# Tuning a helical minibinder against SlyA

On the transcriptional regulator SlyA from Methanobacteriaceae, the binder covers a surface formed by the N-terminal helix and the loop leading into it, a residue near the C-terminus, and a polar loop and helix from the middle of the chain. The binder is a helical miniprotein of 69 residues. All structures and binding changes described here come from computation, and none has been measured in the lab.

Target sequence: MEEKKLGFLIANLFNDYTNYMNSYLKEMDLTLSQTRVLLVLALNNGVSIDYLAEKANIGKSSVTKSVKILEKKGFLTKEIDPEDNRRKIVKITKKGKEIQKAALQINNEIEESIISKIGENEIKTLKEQLITLDELIKN

Starting binder sequence: SSPLLDQLRSQVNDPEVVREMSRKSGGTEAEVVRLLRFFIQLVEEDPDRDDENSPTVRLVRFFLRLIFN

Structure prediction before any mutation:
């Protein structure tokens, strides 16, 4: 039987997940890049642009553009790093935390839907296998 | 001035290339076209698309190699 290559399956899952997320994020007037920046800030507030680029795994130009837009929307602020005047830090606002929580609930909804179809044991196994695969591919 | 974007646009519009990609990937031609359009969207939305070290550019090139050898 002709089987799809693993890379093709992974790429299609990424596409499907991205489309799912974007359909909800568009209603909140957010992009995926903006949402990833807010997620990193919600976990580690008061961080540099470089830290955001690394942890969100997006280009520094994309981070800079996302931060500018999110600041205009009132979701974050930029400040000069009190410990290094050459560096700026980014902090999430209360409004930013609220919108980030709404975006995070999208992930919870897809996970709950999958669990309802395949069960908690199968989703746990799938997560373990995805973690293992990521470690094997990571450079 | 994105070499990757130019490449993707050429590939998606060439039926012979799409057919070969379908054979190599195990996906249908429709699934290949759908995936190529997704890659185009990712690269178009990347302000760093001209930089080959961009995470998006590297990711798309990685998938192209992984799927089509």
């Amino acid at each position: 039987m002709e089987e799809k290559k693993l890379g093709f399956l992974i790429a299609n899952l990424f596409n499907d997940y991205t489309n799912y997320m974007n359909s909800y994020l568009k209603e909140m007037d957010l992009t995926l890049s903006q949402t990833r920046v807010l997620l990193v800030l919600a976990l580690n507030n008061g961080v540099s642009i470089d830290y955001l680029a690394e942890k969100a795994n997006i280009g520094k130009s994309s981070v800079t553009k996302s931060v500018k837009i999110l600041e205009k929307k009132g979701f974050l602020t930029k400040e000069i790093d009190p410990e290094d005047n050459r560096r700026k830090i980014v902090k999430i606002t209360k409004k930013g935390k609220e919108i980030q929580k709404a975006a995070l609930q999208i992930n919870n909804e897809i996970e709950e839907s999958i669990i309802s179809k395949i069960g908690e044991n199968e989703i746990k196994t799938l997560k373990e296998q995805l973690i293992t695969l990521d470690e094997l591919i990571k450079n | 001035s994105s070499p990757l974007l130019d490449q993707l646009r050429s590939q998606v519009n060439d039926p012979e290339v799409v057919r070969e990609m379908s054979r190599k990937s195990g996906g249908t031609e429709a699934e290949v076209v759908r995936l190529l359009r997704f890659f185009i969207q990712l690269v178009e939305e990347d302000p760093d698309r001209d930089d080959e070290n961009s995470p998006t550019v590297r990711l798309v090139r990685f998938f192209l190699r992984l799927i089509f050898n």

In the starting model, the binder's third and fourth helices lie against the target's N-terminal helix, covering G7, F8, I10, A11 and F14. The loop between those binder helices reaches target S61 and S62. Each variant below carries a single binder mutation and is compared with the parent sequence, meaning the best design so far.

## The polar patch and the binder's first helix

As a result of P55A, predicted affinity toward the target is lost. Binder P55, in the fourth helix, rests against N57 and I58 in a target loop. Alanine only grazes N57, and binder D48 also stops packing against target S61. The proline ring probably supplies both a contact surface and a local rigidity that a methyl group cannot replace. The parent keeps P55.

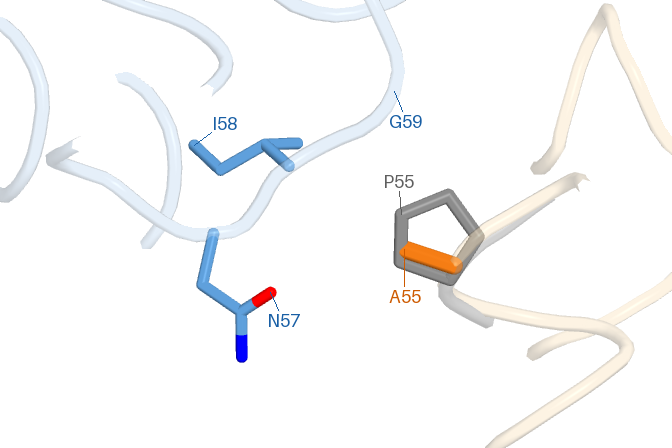
P55A is shown near target N57, I58 and G59, with the old side chain in gray, the new one in orange and the target's residues in blue. The close-ups each come from a single predicted structure, whose polar contacts are dashed; the text goes by what most predictions agree on, which may be fewer bonds.

With P47E, the binder is predicted to bind the target more readily. Proline at this loop position lies against target S61 and S62. Glutamate keeps those contacts, adds a backbone hydrogen bond to S62, and reaches target K65 to form a salt bridge. Its neighbor, binder D48, now also touches target G59. A flexible acidic residue appears well suited to a patch of hydroxyl groups and positive charge. P47E enters the parent sequence.

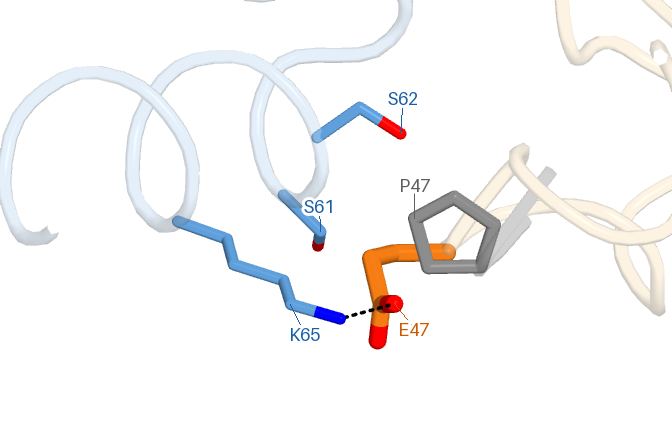
P47E is shown with target S61, S62 and K65.

If P3A is tested, it should come out level with the parent sequence. Position 3 lies in the binder's first helix, where neither proline nor alanine makes a lasting contact with the target. The interface seems indifferent to the exchange, and the mutation is not carried forward.

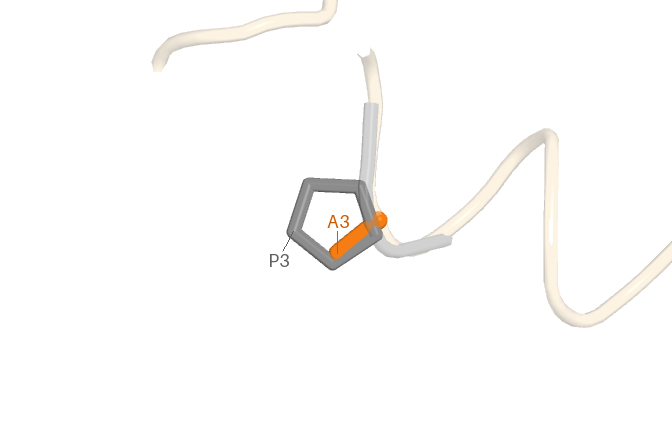
P3A is shown with no target residue near enough to draw.

## The face against the target's N-terminal helix

L42V lowers the predicted affinity. Binder L42, in the third helix, only brushes target F14, and the shorter valine loses even that. Binder L59 also comes away from F14, while D48 gains a hydrogen bond to the backbone of target S62. Leucine may matter more than its light contact suggests, by supporting the packing around F14. The parent retains L42.

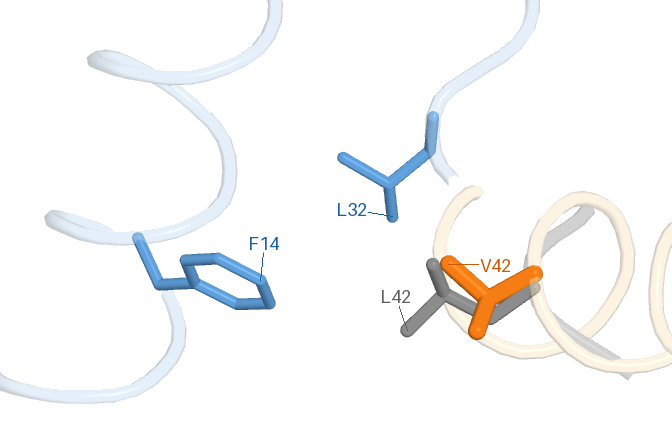
L42V is shown with target F14 and L32.

Carrying L35Y, the binder is expected to bind the target far less readily. Binder L35 sits in the third helix against target F8 and A11. With tyrosine, the prediction finds no reliable placement for the binder, so no new contacts can be described. A plausible inference is that the large, rigid ring fits poorly in a space suited to leucine. L35 stays.

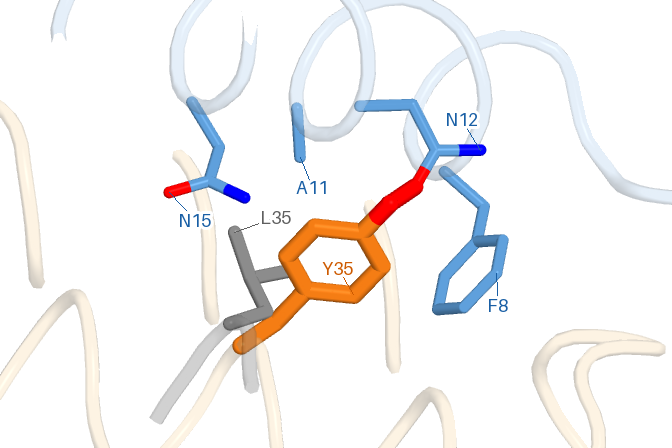
L35Y is shown with target F8, A11, N12 and N15.

In a test, F38V should fall far behind the parent sequence. About a helical turn beyond L35, binder F38 spreads across target F14, N15 and T18. The valine variant has no trustworthy docked arrangement. Valine is hydrophobic but much shorter than phenylalanine and less favorable in a helix, so it probably cannot cover the same surface. F38 is kept.

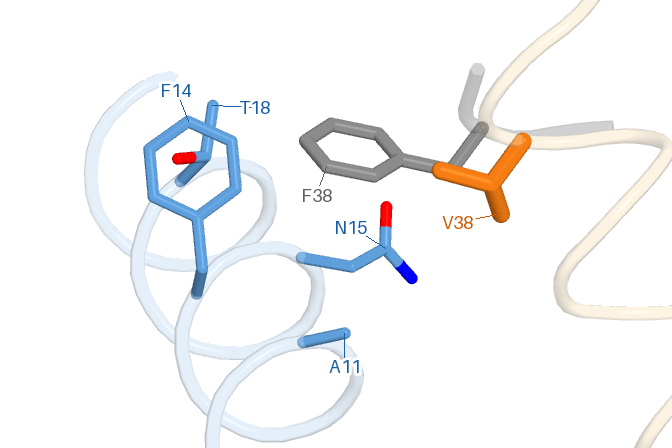
F38V is shown with target A11, F14, N15 and T18.

F63Y brings a loss of computed affinity. Binder F63, in the fourth helix, packs against target I10 and A11. Tyrosine touches the same residues, but neighboring binder F62 loses its contact with target I137. The added hydroxyl finds no hydrogen-bond partner on the target, and accommodating it on this nonpolar surface may shift the helix. The parent keeps phenylalanine.

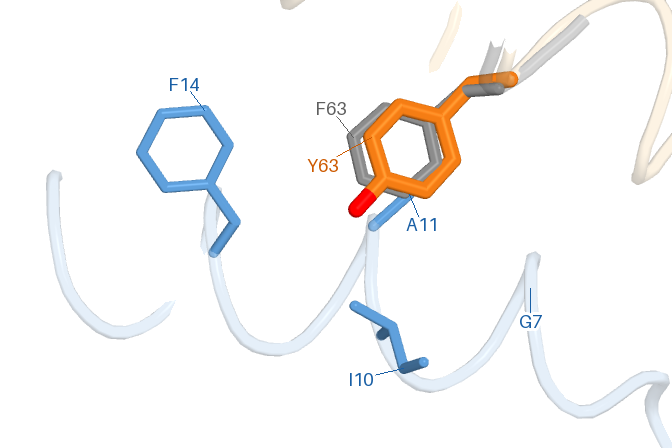
F63Y is shown with target G7, I10, A11 and F14.

With L66W in place, the modelled binder engages the target more readily. Leucine at this position in the fourth helix touches only target G7. Tryptophan covers G7 and extends to L6, I10 and I137, spanning the target's N-terminal helix and its C-terminal region. Glycine has no side chain, which likely leaves room for the broad indole ring to settle among these hydrophobic neighbors. Farther away, binder D48 gains a hydrogen bond to the backbone of target S62. L66W joins P47E in the parent sequence.

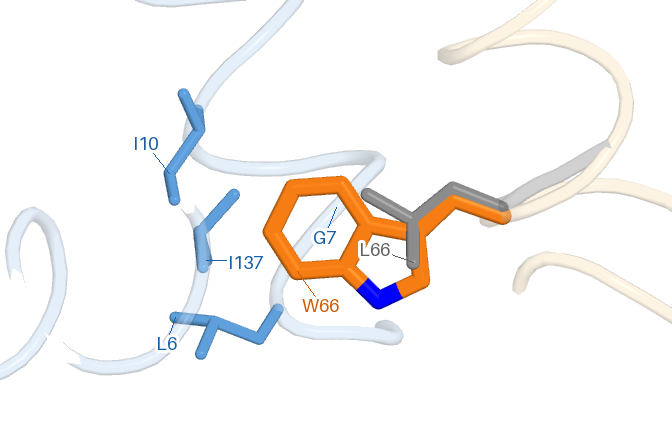
L66W is shown with target L6, G7, I10 and I137.

If V43I is tested, it should come out ahead of the parent sequence. Neither valine nor isoleucine at this position in the binder's third helix makes a steady contact with the target, so the contacts do not explain the result. The extra carbon might improve packing within the binder, though that is conjecture. V43I is carried forward.

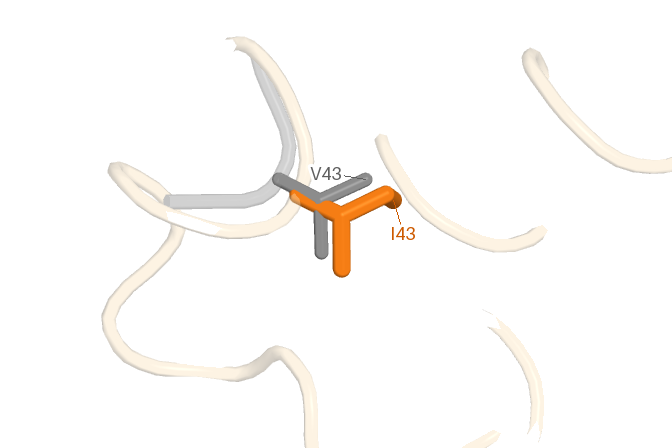
V43I is shown with no target residue close enough to appear.

As a result of I67Y, a large amount of predicted affinity is lost. In the parent, binder I67 lies against target G7 and F8 at the end of the fourth helix and makes a backbone hydrogen bond to target K5. Tyrosine keeps G7 and reaches A11, but gives up F8 and the hydrogen bond. Binder F68 moves onto F8, while binder F62 and W66 lose target I137 and L6, respectively. The ring seems to displace this end of the helix, disturbing its neighbors. I67 remains.

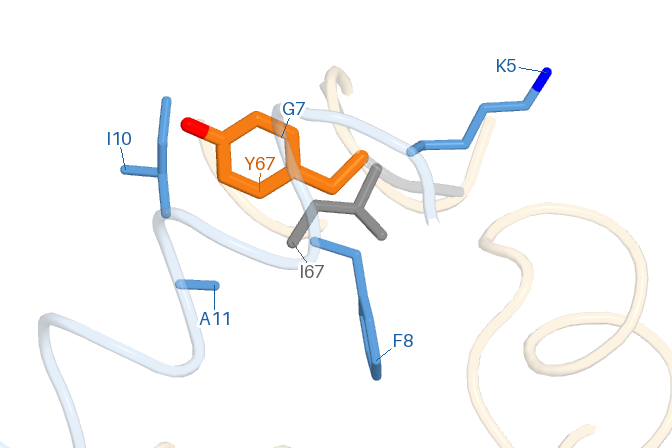
I67Y is shown with target K5, G7, F8, I10 and A11.

## The binder's first and second helices

Given Q7L, the binder is predicted to bind the target as before. Position 7 belongs to the binder's first helix, and neither glutamine nor leucine holds a contact with the target. Added hydrophobicity presumably offers little when there is no target surface to bury it against. The parent keeps Q7.

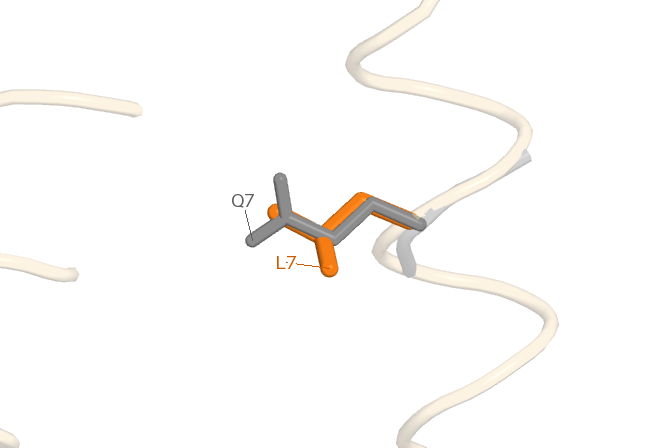
Q7L is shown with no target residue within drawing range.

R23E should test about even with the parent sequence. Binder R23, in the second helix, has no persistent partner on the target, and glutamate comes only into marginal contact with target E2. Like charges could repel, but the encounter is probably too fleeting to matter. The charge reversal is not adopted.

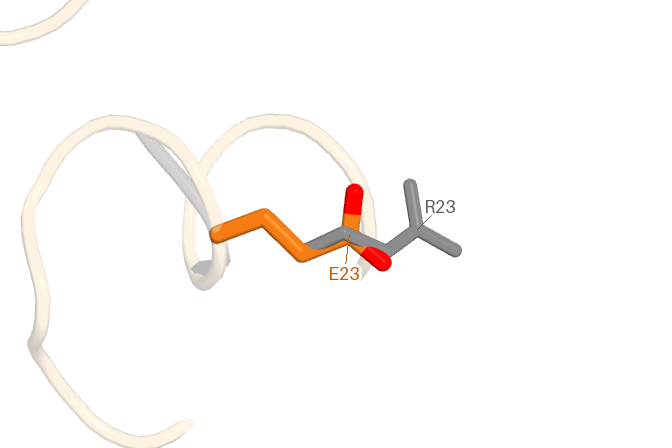
R23E is shown with no target residue near enough to include.

## Around target F8 and the serine patch

With I67M, modelled affinity toward the target falls. Methionine preserves isoleucine's contacts with target G7 and F8 and adds A11. However, the backbone hydrogen bond from position 67 to target K5 disappears, and binder N69 makes one instead. Tyrosine also reaches toward A11 and loses this bond, which suggests that compact, branched isoleucine seats the helix end better than either longer side chain. The parent keeps I67.

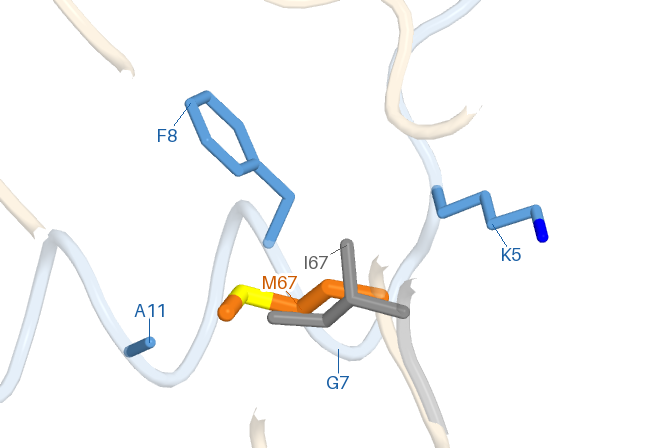
I67M is shown with target K5, G7, F8 and A11.

After the reversion E47P, the binder is expected to bind the target less readily. Proline still touches target S61 and S62, but the contact and salt bridge with K65 vanish, as does the backbone hydrogen bond to S62. Binder D48 also loses its hydrogen bonds to S62. This mirrors P47E and shows that the predicted preference for glutamate persists alongside I43 and W66. E47 stays.

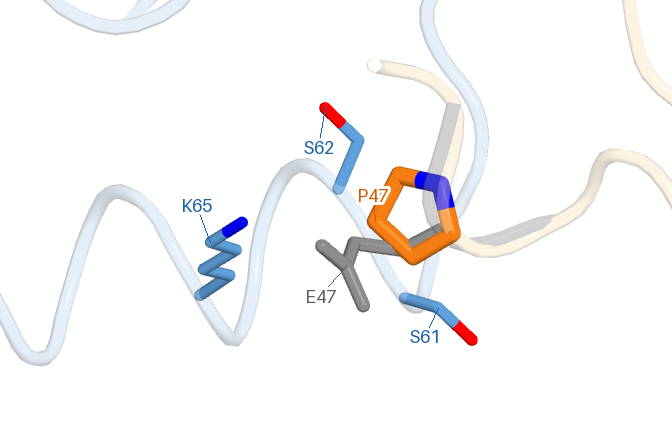
E47P is shown with target S61, S62 and K65.

If E31S is tested, it should finish level with the parent sequence. Binder E31, in the third helix, packs against target F8 and forms a salt bridge with target K4. Serine keeps the F8 contact but cannot form the salt bridge. That pairing evidently contributes little, perhaps because K4 sits in a terminal loop where water can compete for the charges. The parent retains E31.

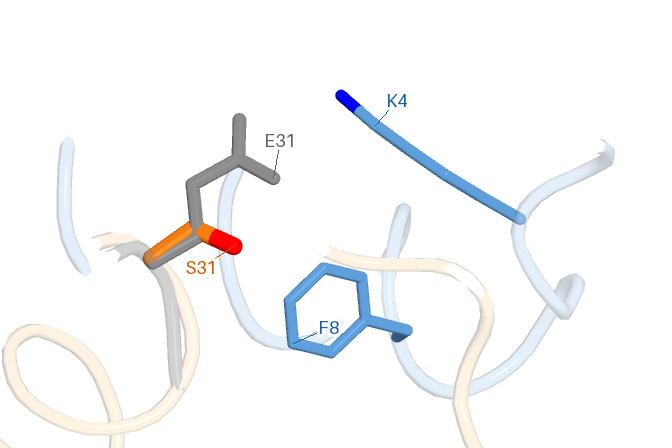
E31S is shown with target K4 and F8.

Introducing L35Y into the current parent, which now includes I43 and W66, causes a large loss of predicted affinity. This time the contacts can be described: tyrosine touches target F8 and A11 as leucine does, and also packs against and hydrogen bonds to target N12. Binder K24 gains a backbone hydrogen bond to target K5. These additions do not account for the loss, although a poor fit of the ring would be consistent with both L35Y variants. Leucine is kept.

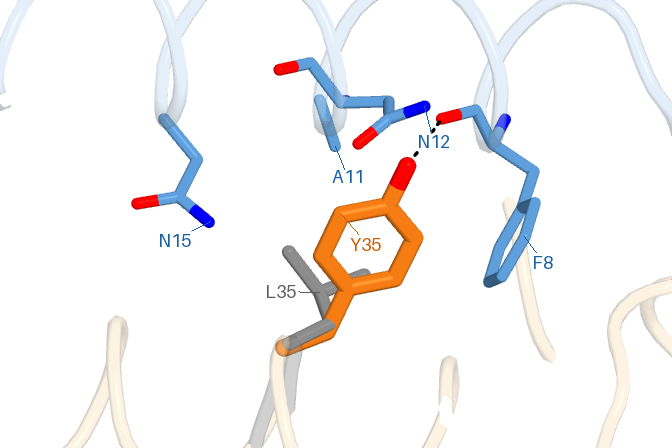
L35Y is shown in the updated parent with target F8, A11, N12 and N15.

## The resulting complex

The best design combines V43I, P47E and L66W. It is predicted to bind far better than the starting design, and its interface is modelled with confidence.

Final binder sequence: SSPLLDQLRSQVNDPEVVREMSRKSGGTEAEVVRLLRFFIQLIEEDEDRDDENSPTVRLVRFFLRWIFN

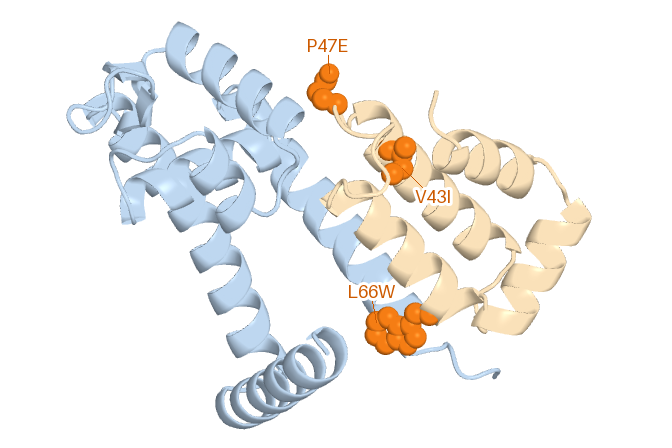
The whole final complex is shown with the target in pale blue, the binder in pale orange and the side chains that differ from the start as orange spheres.

## What this target wants from a binder

Along the target's N-terminal helix, the predictions favor closely fitted hydrophobic side chains. Binder position 35 prefers leucine against target F8 and A11, position 38 phenylalanine across F14, N15 and T18, and position 63 phenylalanine against I10 and A11. At the end of the fourth helix, position 66 benefits from a tryptophan spanning target L6, G7, I10 and I137, while position 67 prefers isoleucine against G7 and F8. Leucine at 42 and isoleucine at 43 are favored despite little or no direct contact.

At the polar patch, the predictions favor glutamate at binder position 47, paired with target K65, and proline at 55 against the target's N57–G59 loop. Binder D46 and D48 add hydrogen bonds to the target's serine patch in the final model, though neither is tested by mutation. The exchanges at binder positions 3, 7, 23 and 31 make little computed difference.

The changes to avoid, according to these predictions, are tyrosine at binder positions 35, 63 and 67, methionine at 67, proline at 47, and smaller side chains at 38, 42 and 55. Extra bulk is favored where the target appears to have room for it, and a new contact is no guarantee of a better fit.